The target is a NIPSNAP domain-containing protein from Alphaproteobacteria. The site is a helical surface formed by two separate stretches of its chain, with hydrophobic side chains lying among charged ones.

Target sequence: MIIDHRTYTVRHGHMKQYLEQFERVALPIQLRHLGKFIGSFVSDIGPQNQVVHIWAYDDITDRETRRANMAADPEWQAFLTLNAGSFVAQENKILKPTTFTKL

Starting binder, a 123-residue nanobody: EVQLLESGGGEVQPGGSLRLSCAASGFTLSLYIMSWYRQAPGKQREWVSIIILDTVRYYAESVKGRFTISRDNAKNTLYLQMSSLRAEDTAVYYCARLGLDLSKEPLVAKEYWGQGTLVTVKP

Here is the predicted structure of the unmutated complex.
């Protein structure tokens, strides 16, 4: 199992709109293609305007296959148009769960 | 109960026009991703168009400039305006809804389909 920990910096003032569009549009599409949705979290204190999306996969091959399938989905391509300009920065880390983490 | 009912199909000459309707019941259509698909005889179902919220309309390359997706929120109805119809547009047309199945843990996507409406463009 691997964890894809994705951090996006959303344009200031756009977080509410982004979260609504993610829940209504992006997440249903992603659930069709991606692995296990662990959760999404917004920064409350610290760096502002950040959202973290966390996904689990069996391995790196599983992640790459699933992300390629999503990229080919016309509905995902339409979401990318809707979301254009929402992010000013993004990064990700591929993590391993600790032995005491239950997922 | 969620239901989608397509109508407006029929026979048309090449270059003609039709407007398909998809009446939605059991949900508010404007809160969901709505799509049109079609299936020609002997072929796999293919995506035609999508409307997301009020802001994004996207089309398959084969129909771009000829088809227009729209909705009427007061009537809870999705439309596909088809113009400059060609023989290759002959198919059963379906509307579809994508959303979250909130009754499941973990969360999953859920798709709803109508029964379809036949469009025949004469040779």
């Amino acid at each position: 199992m691997i964890i894809d920990h994705r951090t996006y910096t959303v344009r200031h003032g756009h977080m509410k709109q982004y979260l609504e569009q993610f829940e209504r549009v992006a997440l249903p599409i992603q659930l069709r293609h991606l692995g296990k949705f662990i959760g999404s979290f917004v920064s409350d204190i610290g760096p502002q305007n950040q959202v973290v999306h966390i996904w689990a996969y069996d391995d790196i091959t599983d992640r790459e296959t699933r992300r390629a399938n999503m990229a080919a989905d016309p509905e995902w391509q339409a979401f990318l148009t809707l979301n254009a300009g929402s992010f000013v920065a993004q990064e990700n880390k591929i993590l391993k769960p600790t032995t005491f983490t239950k997922l | 109960e969620v239901q989608l009912l397509e109508s407006g199909g029929g026979e048309v000459q090449p270059g003609g026009s039709l407007r398909l309707s998809c009446a939605a019941s059991g949900f508010t259509l404007s809160l969901y991703i709505m799509s049109w698909y079609r299936q020609a005889p002997g072929k796999q179902r293919e995506w035609v168009s999508i409307i997301i919220l009020d802001t994004v309309r996207y089309y398959a390359e084969s129909v771009k400039g000829r088809f227009t997706i729209s909705r009427d929120n007061a009537k809870n109805t999705l439309y596909l305006q088809m113009s400059s119809l060609r023989a290759e547009d002959t198919a059963v047309y379906y509307c579809a809804r994508l959303g979250l199945d909130l009754s499941k843990e973990p969360l999953v996507a859920k798709e709803y389909w109508g029964q379809g409406t036949l469009v025949t463009v004469k040779p």

All structures and binding effects here came from computation rather than measurement. Each design was made by substituting binder residues in the current lead, meaning the best design so far, initially the starting nanobody.

The first design combined I33E in CDR1 with E111Q in CDR3. I33 had rested against the target's V25 and I29, while E111 formed a salt bridge with its R32. The predicted consequence was greatly weakened binding. The variant could not be placed reliably on the target. Burying a carboxylate among hydrophobic residues and removing a salt bridge could each have contributed.

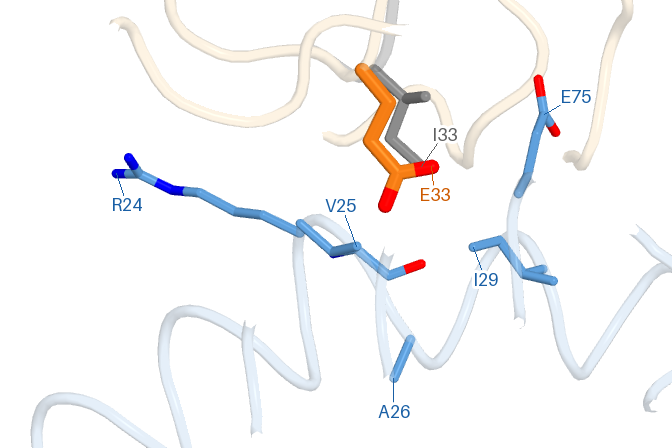
I33E overlaid on the earlier pose near target V25 and I29, with the old side chain gray, the new one orange and target residues blue. Only one of the repeated predictions is pictured each time, with dashes for its possible hydrogen bonds; the discussion ignores those that don't recur across predictions.

Next came V56Y in CDR2 and G99W in CDR3. V56 had touched target A78 and L82, and G99 only grazed target P28. The binder bearing both was predicted to stick far worse than the current lead. No dependable pose emerged, perhaps because one or both large rings did not fit, or because the loop needed glycine's flexibility.

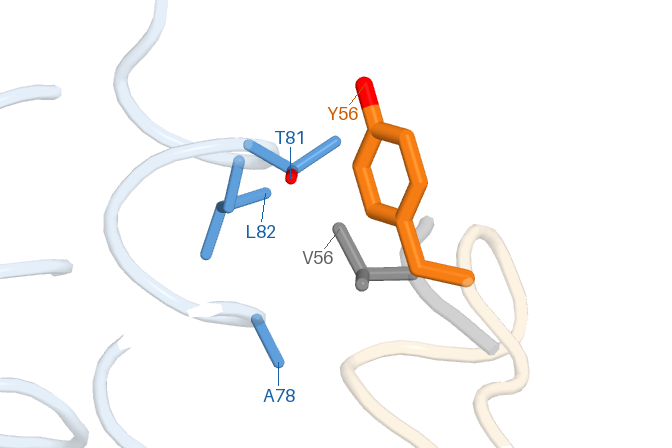
V56Y beside target A78, T81 and L82.

L100Y and V108M both altered CDR3, where L100 had lain against target L27 and P28 and V108 brushed target L31. Compared with the current lead, the pair produced roughly equivalent modelled binding and was not kept. Y100 retained the leucine's partners, reached target L31 and hydrogen-bonded to target E23. Contacts lost at binder V56 and A109 may have cancelled those gains.

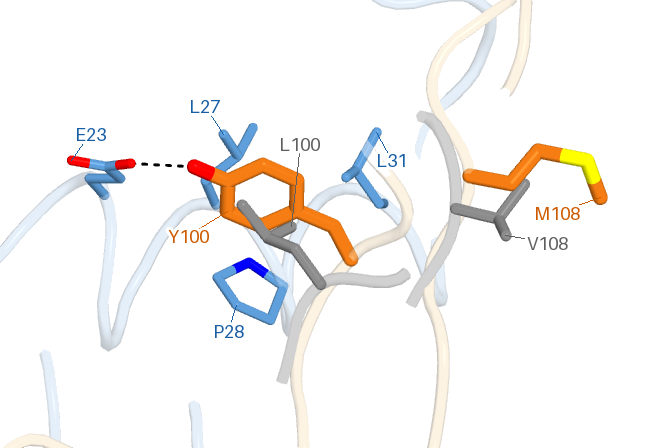
L100Y and V108M with target E23, L27, P28 and L31.

I52A shortened a CDR2 side chain that had touched target V25 and A78. Given this substitution, the variant was expected to far surpass the current lead in binding, and it took over. A52 met target L82, while binder L31 and Y32 gained contact with target R24, and binder I50 with target P74. The bulky, branched isoleucine had probably kept the surrounding loops from settling.

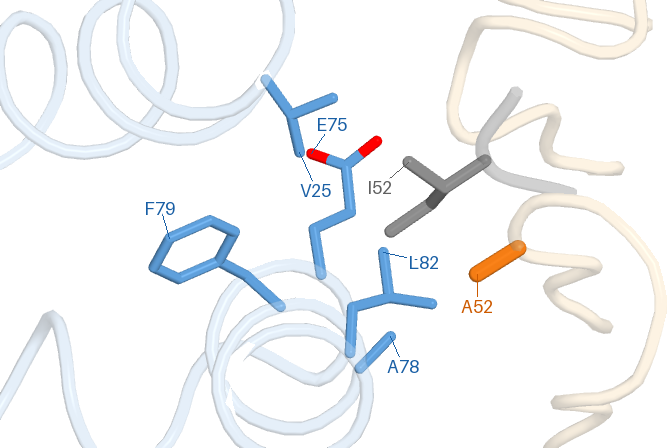
I52A among target V25, A78 and L82.

A52N was then paired with E111R. A52 had leaned on target L82, and E111 by now only skimmed target R32. So here was the deal: predicted binding improved, and this became the current lead. N52 hydrogen-bonded to the backbone of target A78, and R111 formed a salt bridge with target E75, despite sitting near the target's positive R32. Either new interaction could explain the gain.

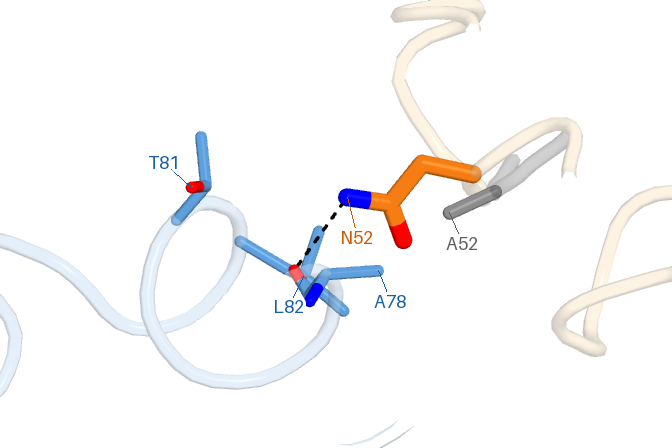
A52N next to target A78, T81 and L82.

L53I and Y58K both changed CDR2. L53 had contacted target Q21, V25 and L82, while Y58 lay on target A78 and hydrogen-bonded to target T81. The computed consequence was weaker binding than the current lead's. I53 kept only target L82, and K58 touched target Q77 instead of the tyrosine's partners, so lost packing at either position was a plausible cause.

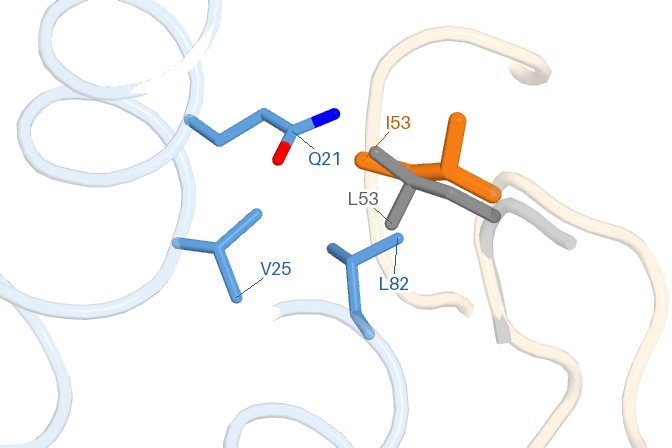
L53I facing target Q21, V25 and L82.

L53G, on its own, removed the side chain that had spanned target Q21, V25 and L82. This binder was predicted to hold on far less well than the current lead. G53 made no lasting contact, and neighbouring D54 lost target L82. The leucine likely supplied important hydrophobic packing, and glycine may also have loosened the loop.

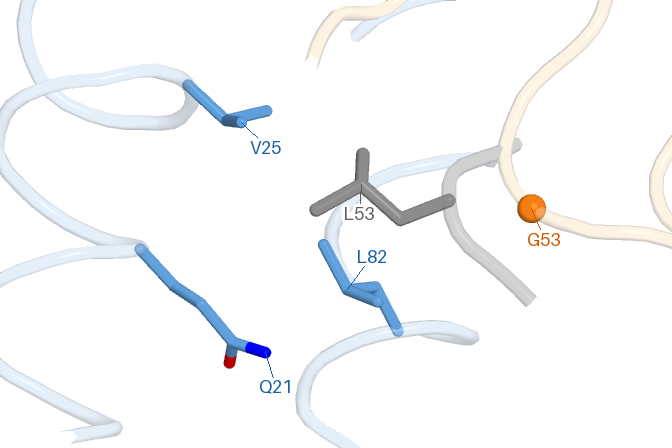
L53G with target Q21, V25 and L82.

Another design joined L31F in CDR1 to L98Y in CDR3. Binder L31 had touched target R24, and L98 sat against target P28, I29 and R32. Relative to the current lead, these produced much looser predicted binding. F31 still met target R24. Y98 hydrogen-bonded to target R32 and reached target E75 but left P28 and I29, while binder N52 lost its backbone hydrogen bond. The tyrosine may have displaced the binder, although its effect was not isolated.

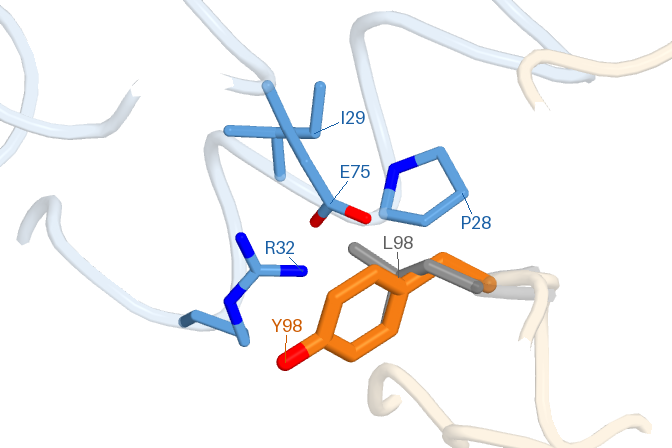
L98Y amid target P28, I29, R32 and E75.

I33L was tried together with L53G. I33 had nestled among target V25, E75, A78 and F79, and L53 against target Q21, V25 and L82. Given both, the variant was expected to fall short of the current lead in binding. L33 kept only target V25 and E75, and G53 scarcely reached target L82. The drop was smaller than with L53G alone, so I33L may have compensated somewhat, though the contacts did not clearly show how.

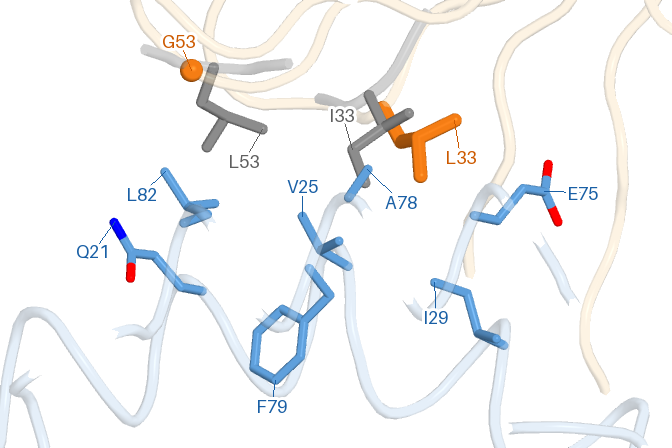
I33L and L53G near target V25, E75, A78, F79 and L82.

S35K replaced a CDR1 serine that had hydrogen-bonded to target E75. Here the story was that modelled binding stayed about the same, so the current lead stood. K35 packed against E75 and formed a salt bridge with it. The cost of desolvating and ordering a lysine may have used up that benefit.

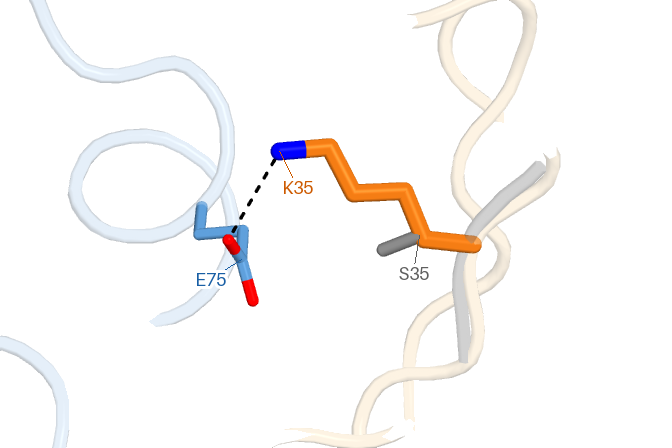
S35K beside target E75.

D54V and Y58I followed in CDR2. D54 had touched target L82, and Y58 had engaged target A78 and T81. The predicted result was essentially preserved binding, and neither was carried forward. V54 only grazed target L82, while I58 kept target A78 without the hydrogen bond to T81. That bond seemed dispensable, possibly because binder V56 picked up contact with the same threonine.

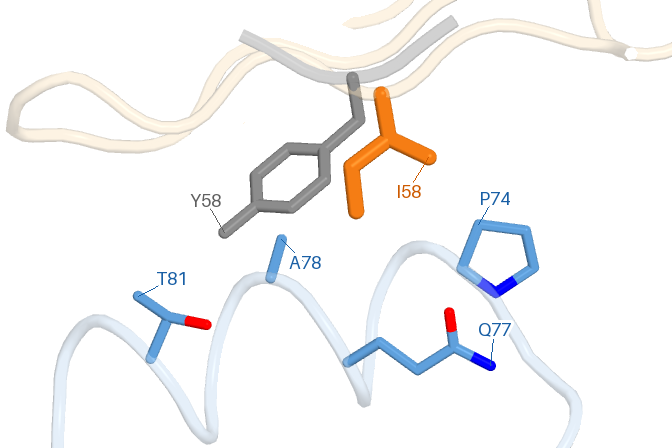
Y58I with target P74, Q77, A78 and T81.

L100M came with R111D. L100 had covered target L27 and P28, and R111 had paired with target E75 close to target R32. The binder carrying them was computed to stick far worse than the current lead, with no trustworthy pose. An aspartate could not keep the salt bridge and might have repelled E75, but the methionine's share of the loss remained unknown.

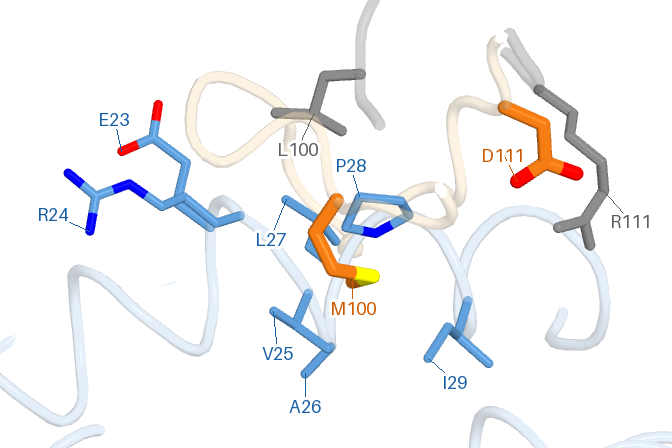
L100M and R111D overlaid on the earlier pose, with target E23, L27, P28 and I29.

L100K alone swapped that same leucine, over target L27 and P28, for lysine. Against the current lead, it produced far looser predicted binding, and the complex could not be modelled with confidence. Since tyrosine had been tolerated here in an earlier design, the likely problem was putting a charge on a hydrophobic patch.

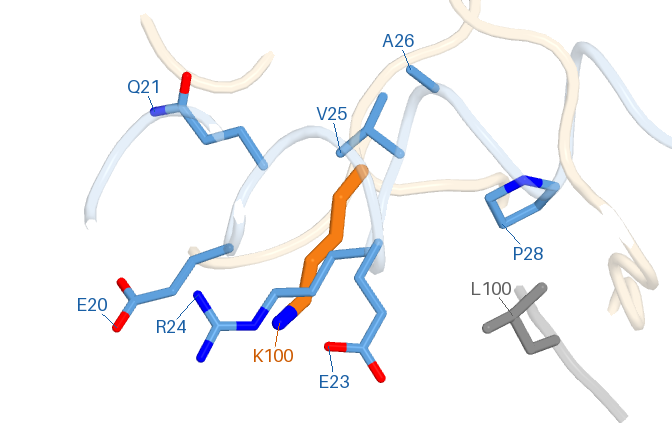
L100K overlaid on the earlier pose near target E23, R24 and P28.

Y58L was combined with L102Y in CDR3. Y58 had contacted target A78 and T81, whereas L102 had no consistent partner. With these substitutions, the variant was expected to bind better than the current lead, and it replaced it. L58 settled on target P74 and A78, and Y102 hydrogen-bonded to target E23, which binder L100 now touched too. The added polar contact, the leucine's fit, or both may have helped.

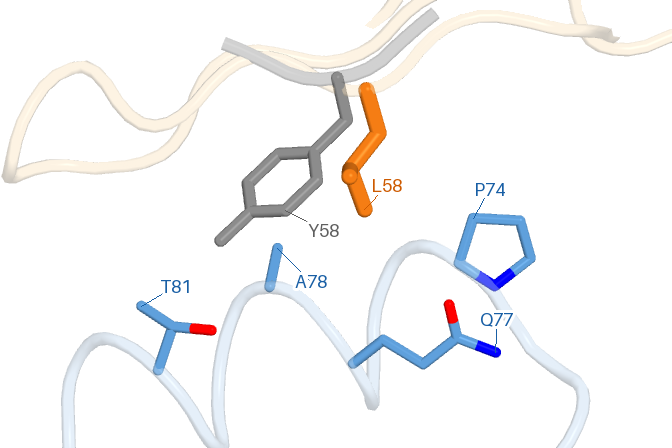
Y58L alongside target P74, Q77, A78 and T81.

L53G was then paired with L107I in CDR3. In the new lead, L53 rested on target L82, and L107 lightly brushed target L27 and L31. The deal with this variant was much worse predicted binding. G53 had no stable contact and binder D54 again lost target L82, while I107 stayed marginal. The earlier result for L53G alone made the glycine the likelier cause.

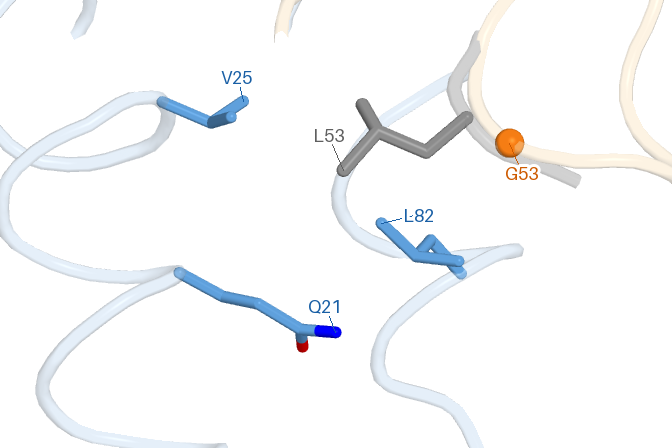
L53G opposite target Q21, V25 and L82.

L53F and A109V enlarged a CDR2 residue lying on target L82 and a CDR3 residue lying on target P28, respectively. The modelled consequence was sharply weakened binding compared with the current lead. No reliable pose was found. Crowding at either position would be a reasonable guess.

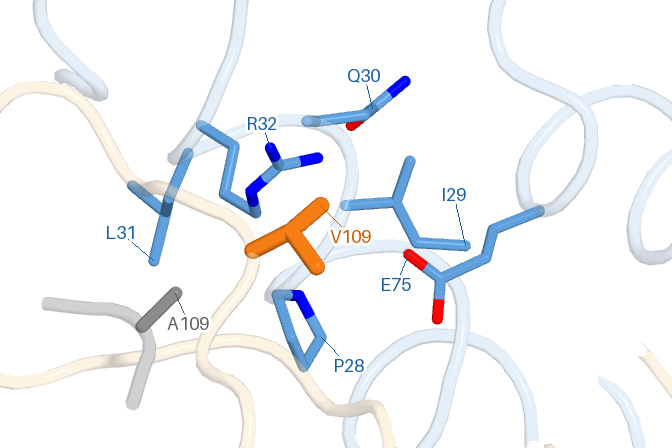
A109V overlaid on the earlier pose near target P28, I29 and R32.

Y32W in CDR1 accompanied L58F. Binder Y32 had leaned on target R24, and L58 on target P74 and A78. The binder bearing both was predicted to stick about as well as the current lead, which stayed in place. W32 kept target R24, and F58 touched target A78 and T81. Binder N52 gained a hydrogen bond to T81, but binder I33 and V56 lost packing, suggesting an even trade.

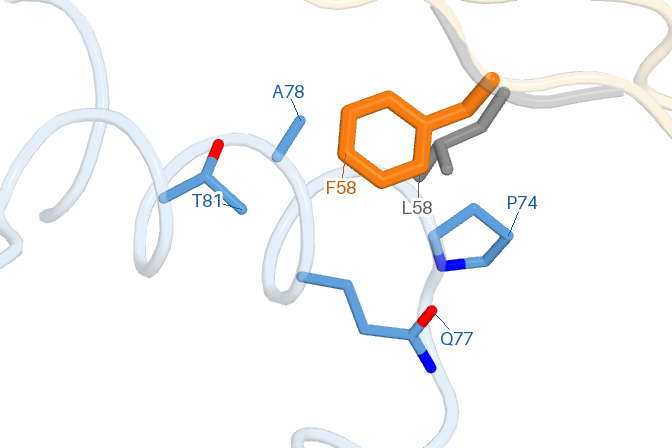
L58F near target P74, Q77, A78 and T81.

The best design overall carried I52N, Y58L, L102Y and E111R relative to the start. It had a confidently modelled interface and was predicted to bind far better than the starting nanobody.

Final sequence: EVQLLESGGGEVQPGGSLRLSCAASGFTLSLYIMSWYRQAPGKQREWVSIINLDTVRLYAESVKGRFTISRDNAKNTLYLQMSSLRAEDTAVYYCARLGLDYSKEPLVAKRYWGQGTLVTVKP

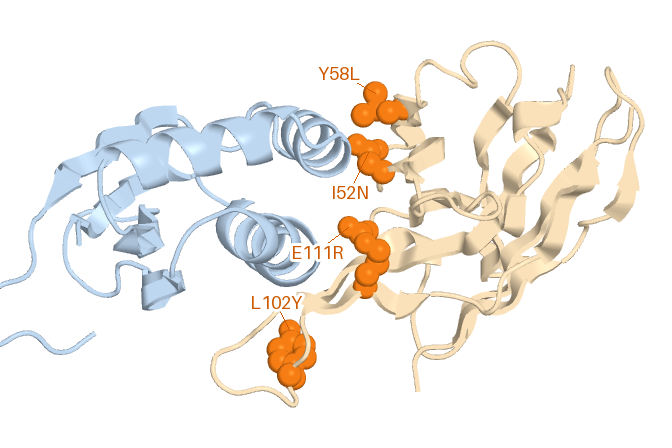
The whole final complex, with the target pale blue, the binder pale orange and side chains that differ from the start as orange spheres.

For this target, the predictions favored aliphatic side chains across the middle of the site. Binder I33 sat among target V25, E75, A78 and F79, binder L53 on target L82, and binder L98 and L100 around target P28. Position 52 did better with alanine than isoleucine, and the best design used an asparagine there to reach the backbone of target A78. Around that core, the favored designs added polar partners, binder R111 for target E75 and binder Y102 for target E23, though each arrived with another substitution. Position 58 accommodated several hydrophobic or aromatic side chains, and position 35 took serine or lysine.

The predictions argued most directly against glycine at binder position 53 and lysine at 100. With less certainty, because the substitutions came in pairs, they disfavored introducing an acid at 33, replacing R111 with one, reshaping L53, putting lysine at 58, and adding bulk at 56, 98, 99 or 109. An extra hydrogen bond or salt bridge did not by itself ensure better predicted binding, and the favored designs added theirs while keeping the hydrophobic core in place.